Engineer: The target is SsrA-binding protein from an Acidobacteriota bacterium: MAEATAERVIATNRKAFFNYHVLERAEAGVALLGSEVKSIREGGLNFRDSFVEFRGGELYLVGCRIGPYSHGNIQNHAEERDRKLLLHKREILKLGGRATEKGLTIVPLRAYFRNGRVKLEIGLARGKQAHDKREALRRKDIERETRQAVKDRRG

The starting minibinder is: EIDVDVPVEIIKDDKYLNVFIGNPDEKDKNGKPTEYFARIPAPDAKDYKIKRVSKKKFILTLDDGTKYKLTL

Predicted complex (target, then binder):
């Protein structure tokens, strides 16, 4: 039996999972100010309607709010400034190229600490149609019922 | 078998089952269960079951019978 240890999630962009089919995922670092890291440790990160923009050969997290650090320091930050994502150039170009395809966008999915550093899971995503959203809601209802009557599925 | 009363979400990608578990015994500052995340290297799994075995421990069983013990 293999073992796995779960890590605490900083924030999950649940709206993105409801609104998009996620086609590909990548992990990126985020270029953060010290006040932003401290704010994130206090729960100050809110994805809101943020997205990832390919600009000038780089990827940027746009529209994400990181609230002020509560202990008031000399260098607080602009809450919704654009933040450069840190990933290999090859990944930047692949995702940036794919994001120009019709109907595709890059959205943040989750933020978490890994080895003491903030990491961001981002996803290349296609928007869901109204039909697809109804299917996702129906699937969640079925999964809930299946949890109570699982023998019918697994035999 | 999924016999849990905690929020559990599993999202598959090319390399992992990405398992998200809300711990009902621990609340964040917004009063919601603190969420935990684990990556299970099982990209070929077609189905899975998860069962809570203690407050912080879960067993994920894959369709091929492979089991993972997840600790929050």
């Amino acid at each position: 039996m293999a073992e796995a240890t779960a890590e605490r999630v900083i924030a999950t962009n649940r709206k993105a999972f409801f609104n998009y089919h996620v086609l590909e995922r990548a992990e990126a670092g985020v270029a953060l100010l010290g006040s932003e890291v401290k704010s994130i440790r206090e729960g100050g990160l809110n994805f809101r309607d943020s997205f990832v923009e390919f600009r000038g050969g780089e990827l940027y997290l746009v529209g994400c709010r990181i609230g002020p650090y509560s202990h008031g320091n000399i260098q607080n930050h602009a809450e919704e400034r654009d933040r450069k994502l840190l990933l290999h150039k090859r990944e930047i170009l692949k995702l940036g190229g794919r994001a120009t395809e019709k109907g595709l966008t890059i959205v943040p999915l989750r933020a978490y600490f890994r080895n003491g550093r903030v990491k961001l899971e981002i996803g290349l995503a296609r928007g869901k149609q109204a039909h697809d959203k109804r299917e996702a809601l129906r699937r969640k209802d079925i999964e809930r019922e299946t949890r109570q009557a699982v023998k019918d599925r697994r035999g | 078998e999924i016999d849990v009363d905690v929020p559990v979400e599993i999202i598959k990608d090319d390399k992992y089952l990405n398992v998200f578990i809300g711990n009902p015994d621990e609340k964040d500052k917004n009063g919601k269960p603190t969420e935990y995340f684990a990556r299970i290297p099982a990209p070929d799994a077609k189905d899975y079951k998860i069962k809570r075995v203690s407050k912080k421990k879960f067993i994920l069983t894959l369709d091929d019978g492979t089991k993972y013990k997840l600790t929050l």

Analyst: All structures and binding changes here are computed predictions, not observations.

Engineer: Binder Lys29 hydrogen-bonds to the target's Glu42 backbone, and strand residue Tyr36 rests against target Ala6, Glu7 and Arg8. Where does K29Y+Y36L stand against the starting sequence?

Analyst: Far behind in predicted binding. No reliable pose emerges, and neither swap can be blamed individually.

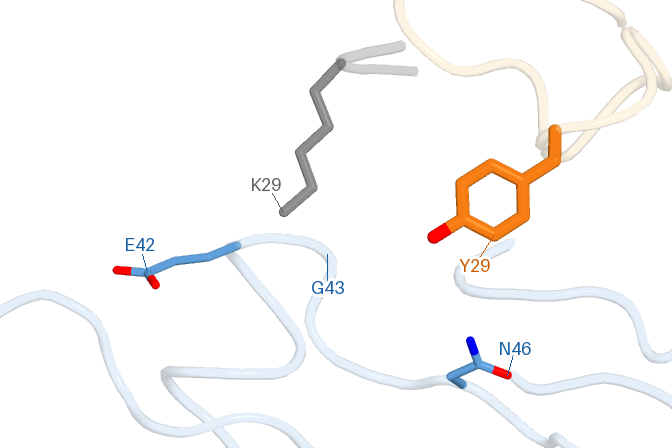
K29Y overlaid on the earlier pose near target Glu42, Gly43 and Asn46, with old side chains gray, new ones orange and target residues blue. Dashes in these pictures mark polar contacts in a single prediction; a bond that most other predictions lack is treated as absent in the text.

Engineer: Binder Glu1 has no lasting contact, and Leu70 grazes target Ala4. Is binding lower or higher after E1Y+L70H?

Analyst: Much lower, the model predicts, again without a dependable pose. Polar histidine might disturb the strand's packing within the binder.

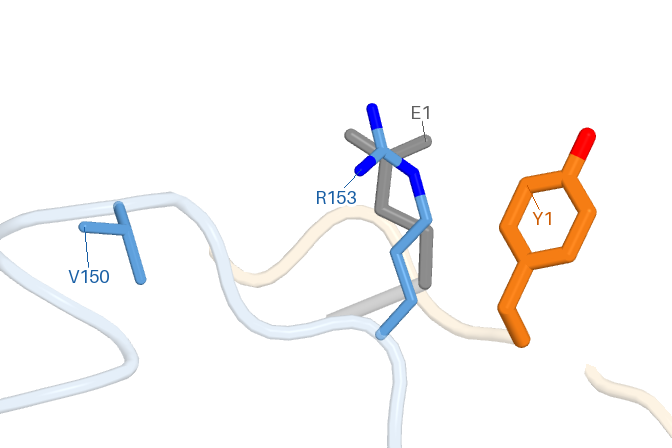
E1Y near target Val150 and Arg153.

Engineer: In that same strand, Tyr68 leans on target Ala2. Does Y68W+L70P hurt binding?

Analyst: Yes, badly, as modelled, and the pose is uncertain. Proline lacks the backbone NH used in strand pairing, which may matter, though tryptophan could contribute too.

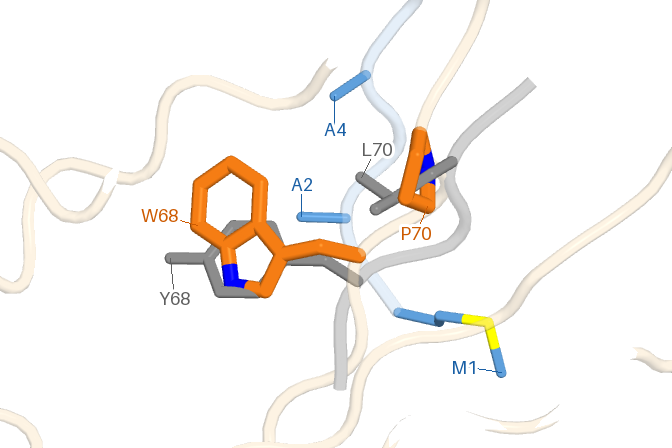
Y68W+L70P overlaid on the earlier pose, beside target Met1, Ala2 and Ala4.

Engineer: Binder Asp47 sits in a loop without steady target contact. What does D47E do to the complex's strength?

Analyst: It is predicted to weaken it. The pose is unreliable, and the contacts offer no explanation.

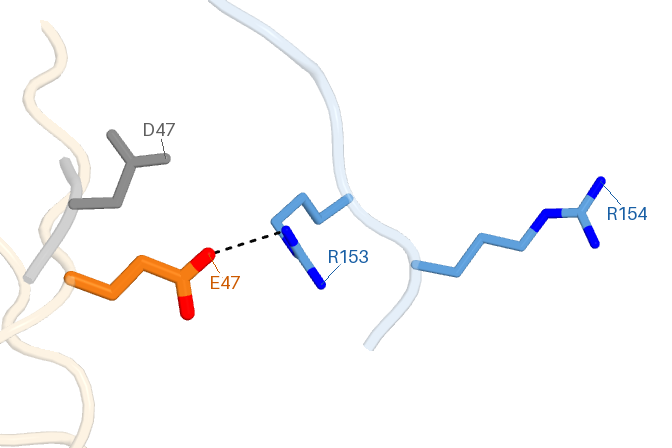
D47E near target Arg153 and Arg154.

Engineer: Glu9, in the binder's first strand, forms salt bridges with target Arg14 and Arg110. How should E9R rank?

Analyst: Below the parent sequence in predicted binding, with no trustworthy pose. Reversing the charge probably turns attraction into repulsion.

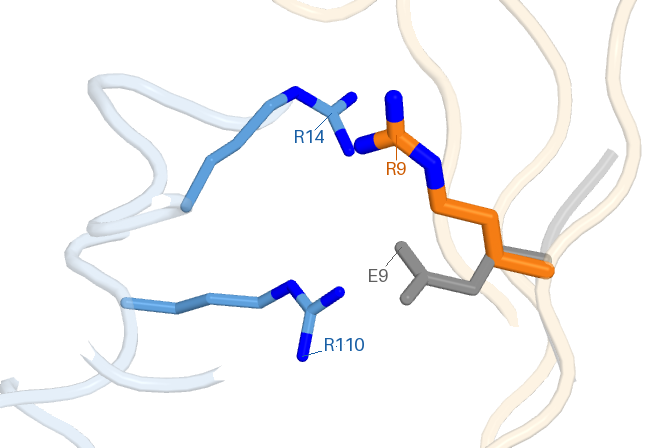
E9R overlaid on the earlier pose, with target Arg14 and Arg110.

Engineer: Lys12, also in that strand, has no regular target partner. Where does K12P stand?

Analyst: Far ahead in predicted binding, so it becomes the parent sequence. Pro12 only brushes target Lys128, but the pose shifts. Binder Glu9, Asn18 and Pro33 gain packing against target Arg14, Phe17 and Ile10 respectively, while Phe20, Thr34 and Phe37 lose some. Proline may act indirectly by restricting the backbone.

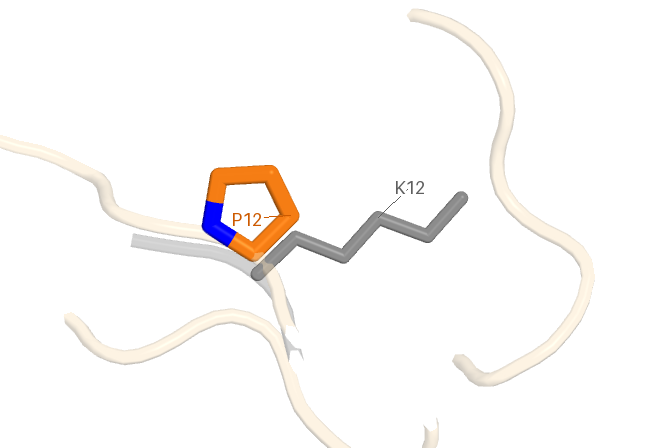
K12P, with the earlier binder overlaid on the mutant's pose and no target residue close enough to draw.

Engineer: Binder Glu9 now pairs with target Arg14, which loop residue Pro24 also touches. Is binding lower or higher after E9K+P24Y?

Analyst: Lower, in the prediction. The pose moves, Tyr24 finds no stable contact, and Lys9 puts a positive charge near target Arg14. Repulsion would fit the E9R result, although P24Y may share responsibility.

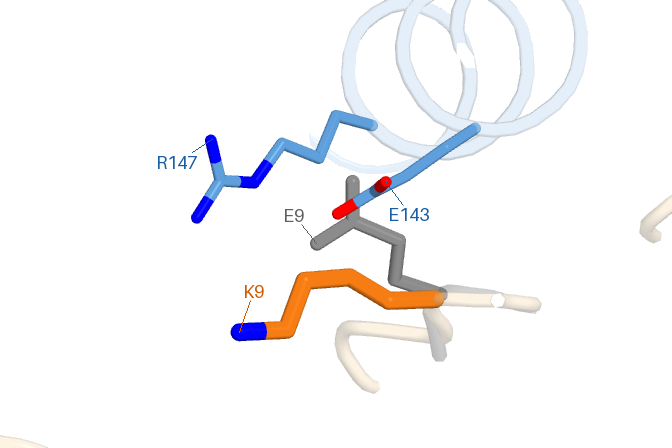
E9K near target Glu143 and Arg147, with the earlier binder overlaid on the mutant's pose.

Engineer: Phe20, in the binder's second strand, contacts target Thr12, Arg14 and Phe17. With Glu9 still bridging to that arginine, does E9D+F20Y hurt binding?

Analyst: No, it is predicted to help, and both swaps carry forward. In a shifted pose, Asp9 keeps the salt bridge. Tyr20 packs against target Val9 and Thr12 and hydrogen-bonds to Thr12 and Arg110, while binder Asn18 also bonds to Arg110. The added hydroxyl plausibly suits this polar patch, but neither swap is tested alone.

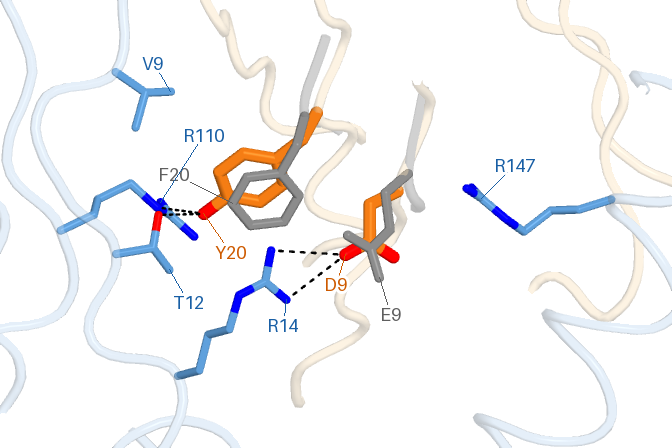
E9D+F20Y with target Val9, Thr12, Arg14, Arg110 and Arg147, the earlier binder overlaid on the mutant's pose.

Engineer: Binder Ile50 skims target Val150. Lys69 pairs its backbone with target Ala2 and Ala4 and forms a salt bridge with Glu3. What does I50V+K69N do to the complex?

Analyst: It weakens the modelled binding. Asn69 keeps the backbone bonds and hydrogen-bonds to target Glu3 instead. Val50 makes no steady contact, and binder Ile59 loses target Met1. Reduced packing may be responsible, but the swaps can't be separated.

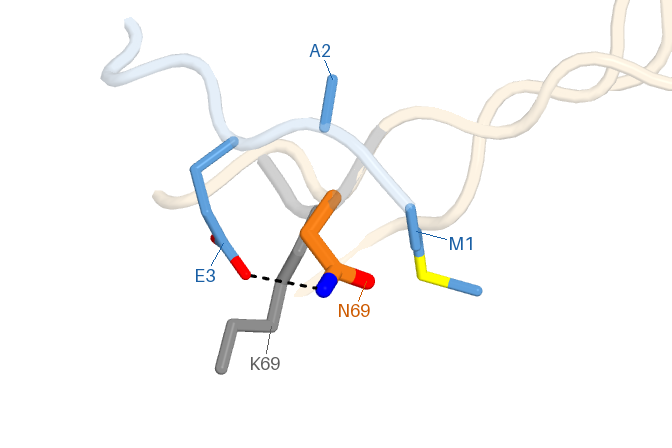
K69N with target Met1, Ala2 and Glu3.

Engineer: Binder Ile11 lies against target Arg14 and Phe17, and Glu35 pairs its backbone with target Val9. How should I11F+E35Q rank?

Analyst: About level with the parent sequence in predicted binding, so neither is kept. Both positions retain their partners, and backbone pairing plausibly doesn't need glutamate's charge.

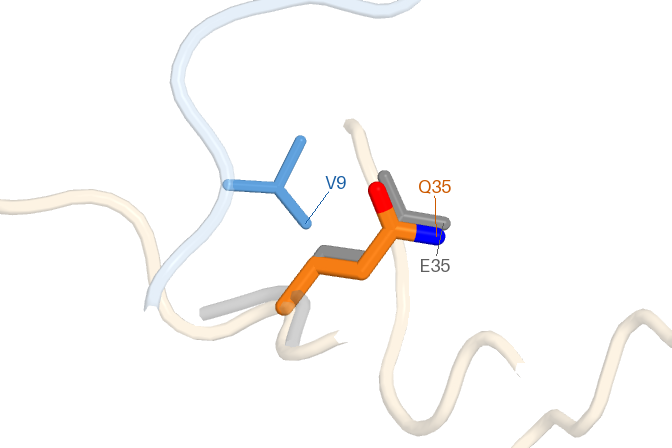
E35Q with target Val9.

Engineer: Binder Arg39 forms a salt bridge with target Glu121 and hydrogen-bonds to Tyr112, close to the like-charged Arg110 and Arg114. Where does R39K stand?

Analyst: Roughly level in predicted binding, and Arg39 stays. Lysine keeps the salt bridge and loses the hydrogen bond, but also avoids target Arg114. Those effects may cancel.

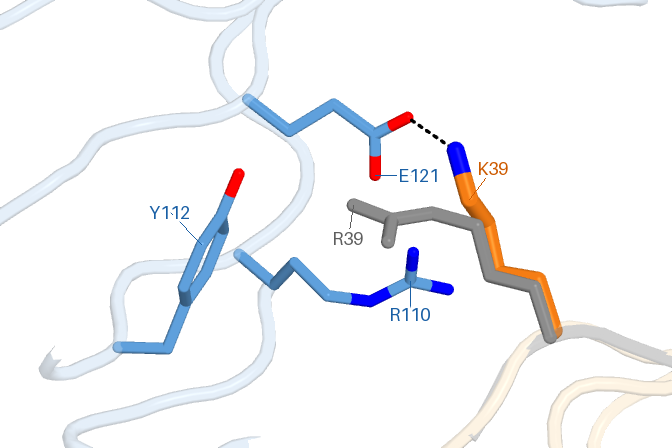
R39K with target Arg110, Tyr112 and Glu121.

Engineer: Binder Lys29 touches target Glu42, while Phe37, in the third strand, nestles among target Glu7, Val9, Arg110 and Tyr112. Is binding lower or higher after K29Y+F37V?

Analyst: Predicted binding is much lower. Tyr29 touches target Glu42 and Gly43. Val37 keeps its backbone bond to target Glu7 but packs only against Val9. The pose shifts, breaking the salt bridges of binder Asp9 and Asp13 with target Arg14 and Arg25. Valine may be too small, though K29Y also featured in an earlier setback.

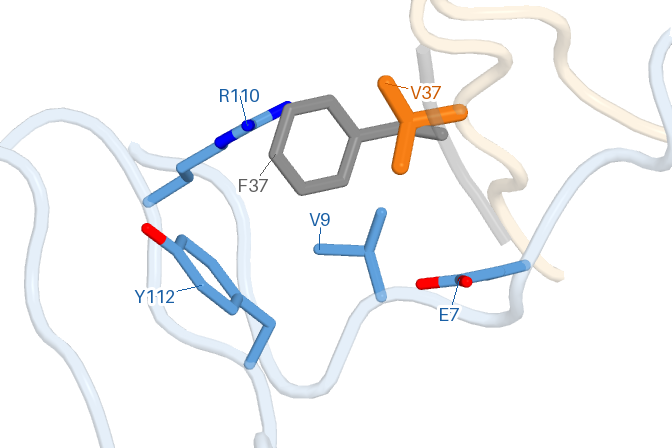
F37V with target Glu7, Val9, Arg110 and Tyr112.

Engineer: Binder Lys67 touches target Met1 and pairs its backbone with Ala2. With that same Phe37 site in play, does F37V+K67I hurt?

Analyst: Yes, severely, by the prediction. Ile67 preserves those contacts, but Val37 packs only against target Val9 and Tyr112. The pose moves again, and binder Ile11 leaves target Arg14 and Phe17. The shared loss of the ring is the likeliest cause, though it is never isolated.

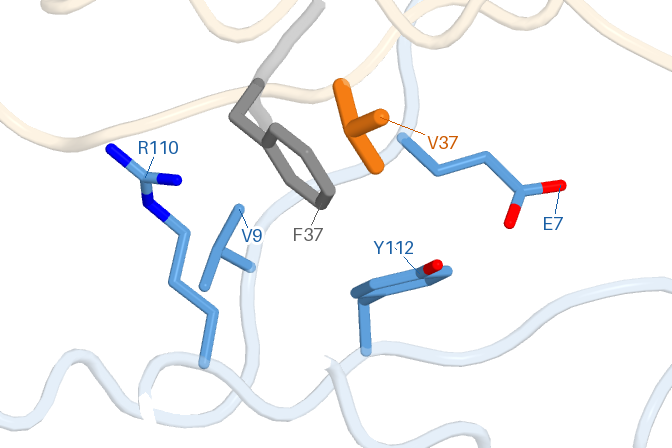
F37V from F37V+K67I, with target Glu7, Val9, Arg110 and Tyr112.

Engineer: Binder Ala38 touches only target Ala6, and Ile11 still meets target Arg14 and Phe17. What does I11F+A38F do to the complex?

Analyst: It is expected to strengthen it, and this mutant becomes the parent sequence. Phe11 keeps the same partners, while Phe38 spreads across target Ala4, Thr5 and Ala6. Binder Arg39 gains a salt bridge to target Glu7, though binder Thr71 loses its backbone bonds to the target. Since I11F+E35Q changed little, broader packing at 38 is a plausible but unproven explanation.

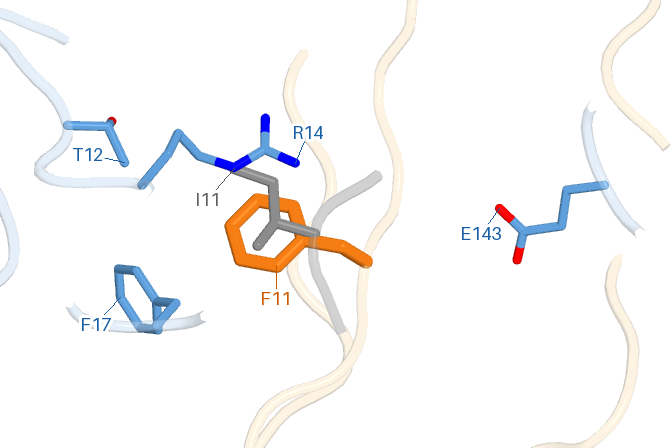
I11F with target Thr12, Arg14, Phe17 and Glu143.

Engineer: Binder Phe37 still contacts target Glu7, Val9, Arg110 and Tyr112, and Lys69 bridges to target Glu3. How should F37N+K69D rank?

Analyst: Below the parent sequence in predicted binding. Backbone bonds survive at both positions, but Asn37 loses the ring's packing and Asp69 puts a negative charge beside target Glu3. Either could be costly.

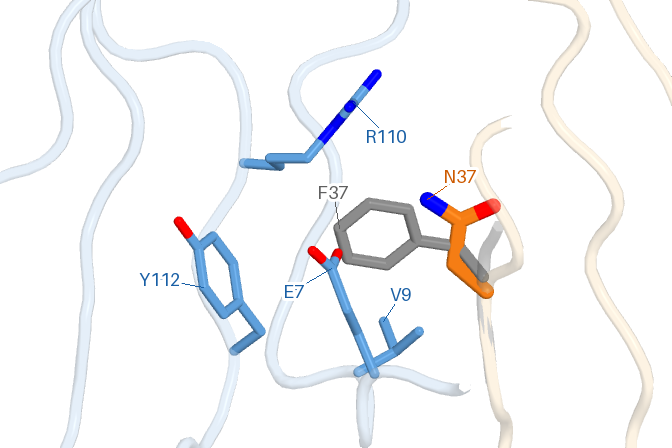
F37N with target Glu7, Val9, Arg110 and Tyr112.

Engineer: And where does K69I alone stand, replacing the lysine that touches target Met1 and bridges to Glu3?

Analyst: About level in predicted binding, so Lys69 stays. Ile69 retains the packing and backbone bonds without the salt bridge. That bridge therefore seems dispensable, and its loss alone probably doesn't explain the mutants carrying K69N or K69D.

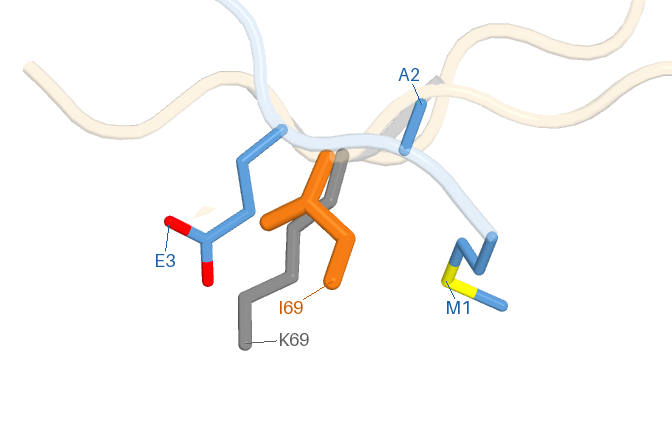
K69I with target Met1, Ala2 and Glu3.

Engineer: Which design comes out best overall?

Analyst: The one carrying E9D+I11F+K12P+F20Y+A38F, with a confidently modelled interface and far better predicted binding than the start: EIDVDVPVDIFPDDKYLNVYIGNPDEKDKNGKPTEYFFRIPAPDAKDYKIKRVSKKKFILTLDDGTKYKLTL

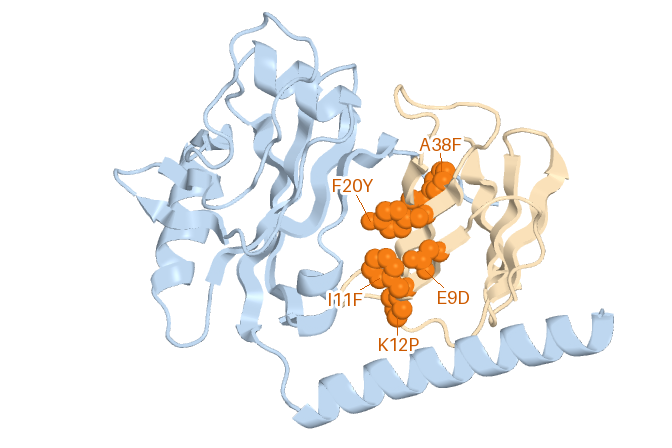
The final complex, with the target pale blue, the binder pale orange and the changed side chains as orange spheres.

Engineer: What does this target want from a binder?

Analyst: The predictions favor backbone pairing along the target's N-terminal stretch: binder positions 35 and 37 with target Val9 and Glu7, and 67 and 69 with target Ala2 and Ala4. They favor a large aromatic at 37 against target Val9, Arg110 and Tyr112, and probably another at 38. Binder position 9 suits an acid facing target Arg14, 20 a tyrosine bonding to target Thr12 and Arg110, and 11 a hydrophobic side chain against target Phe17. Proline at 12 is the clearest single predicted gain, despite minimal contact.

Position 39 accepts either arginine or lysine, and 69 tolerates isoleucine. The predictions argue against positive charge at 9. More tentatively, because these swaps came in pairs, they disfavor smaller residues at 37, tyrosine at 29, an acid at 69 and replacing Leu70 with histidine or proline.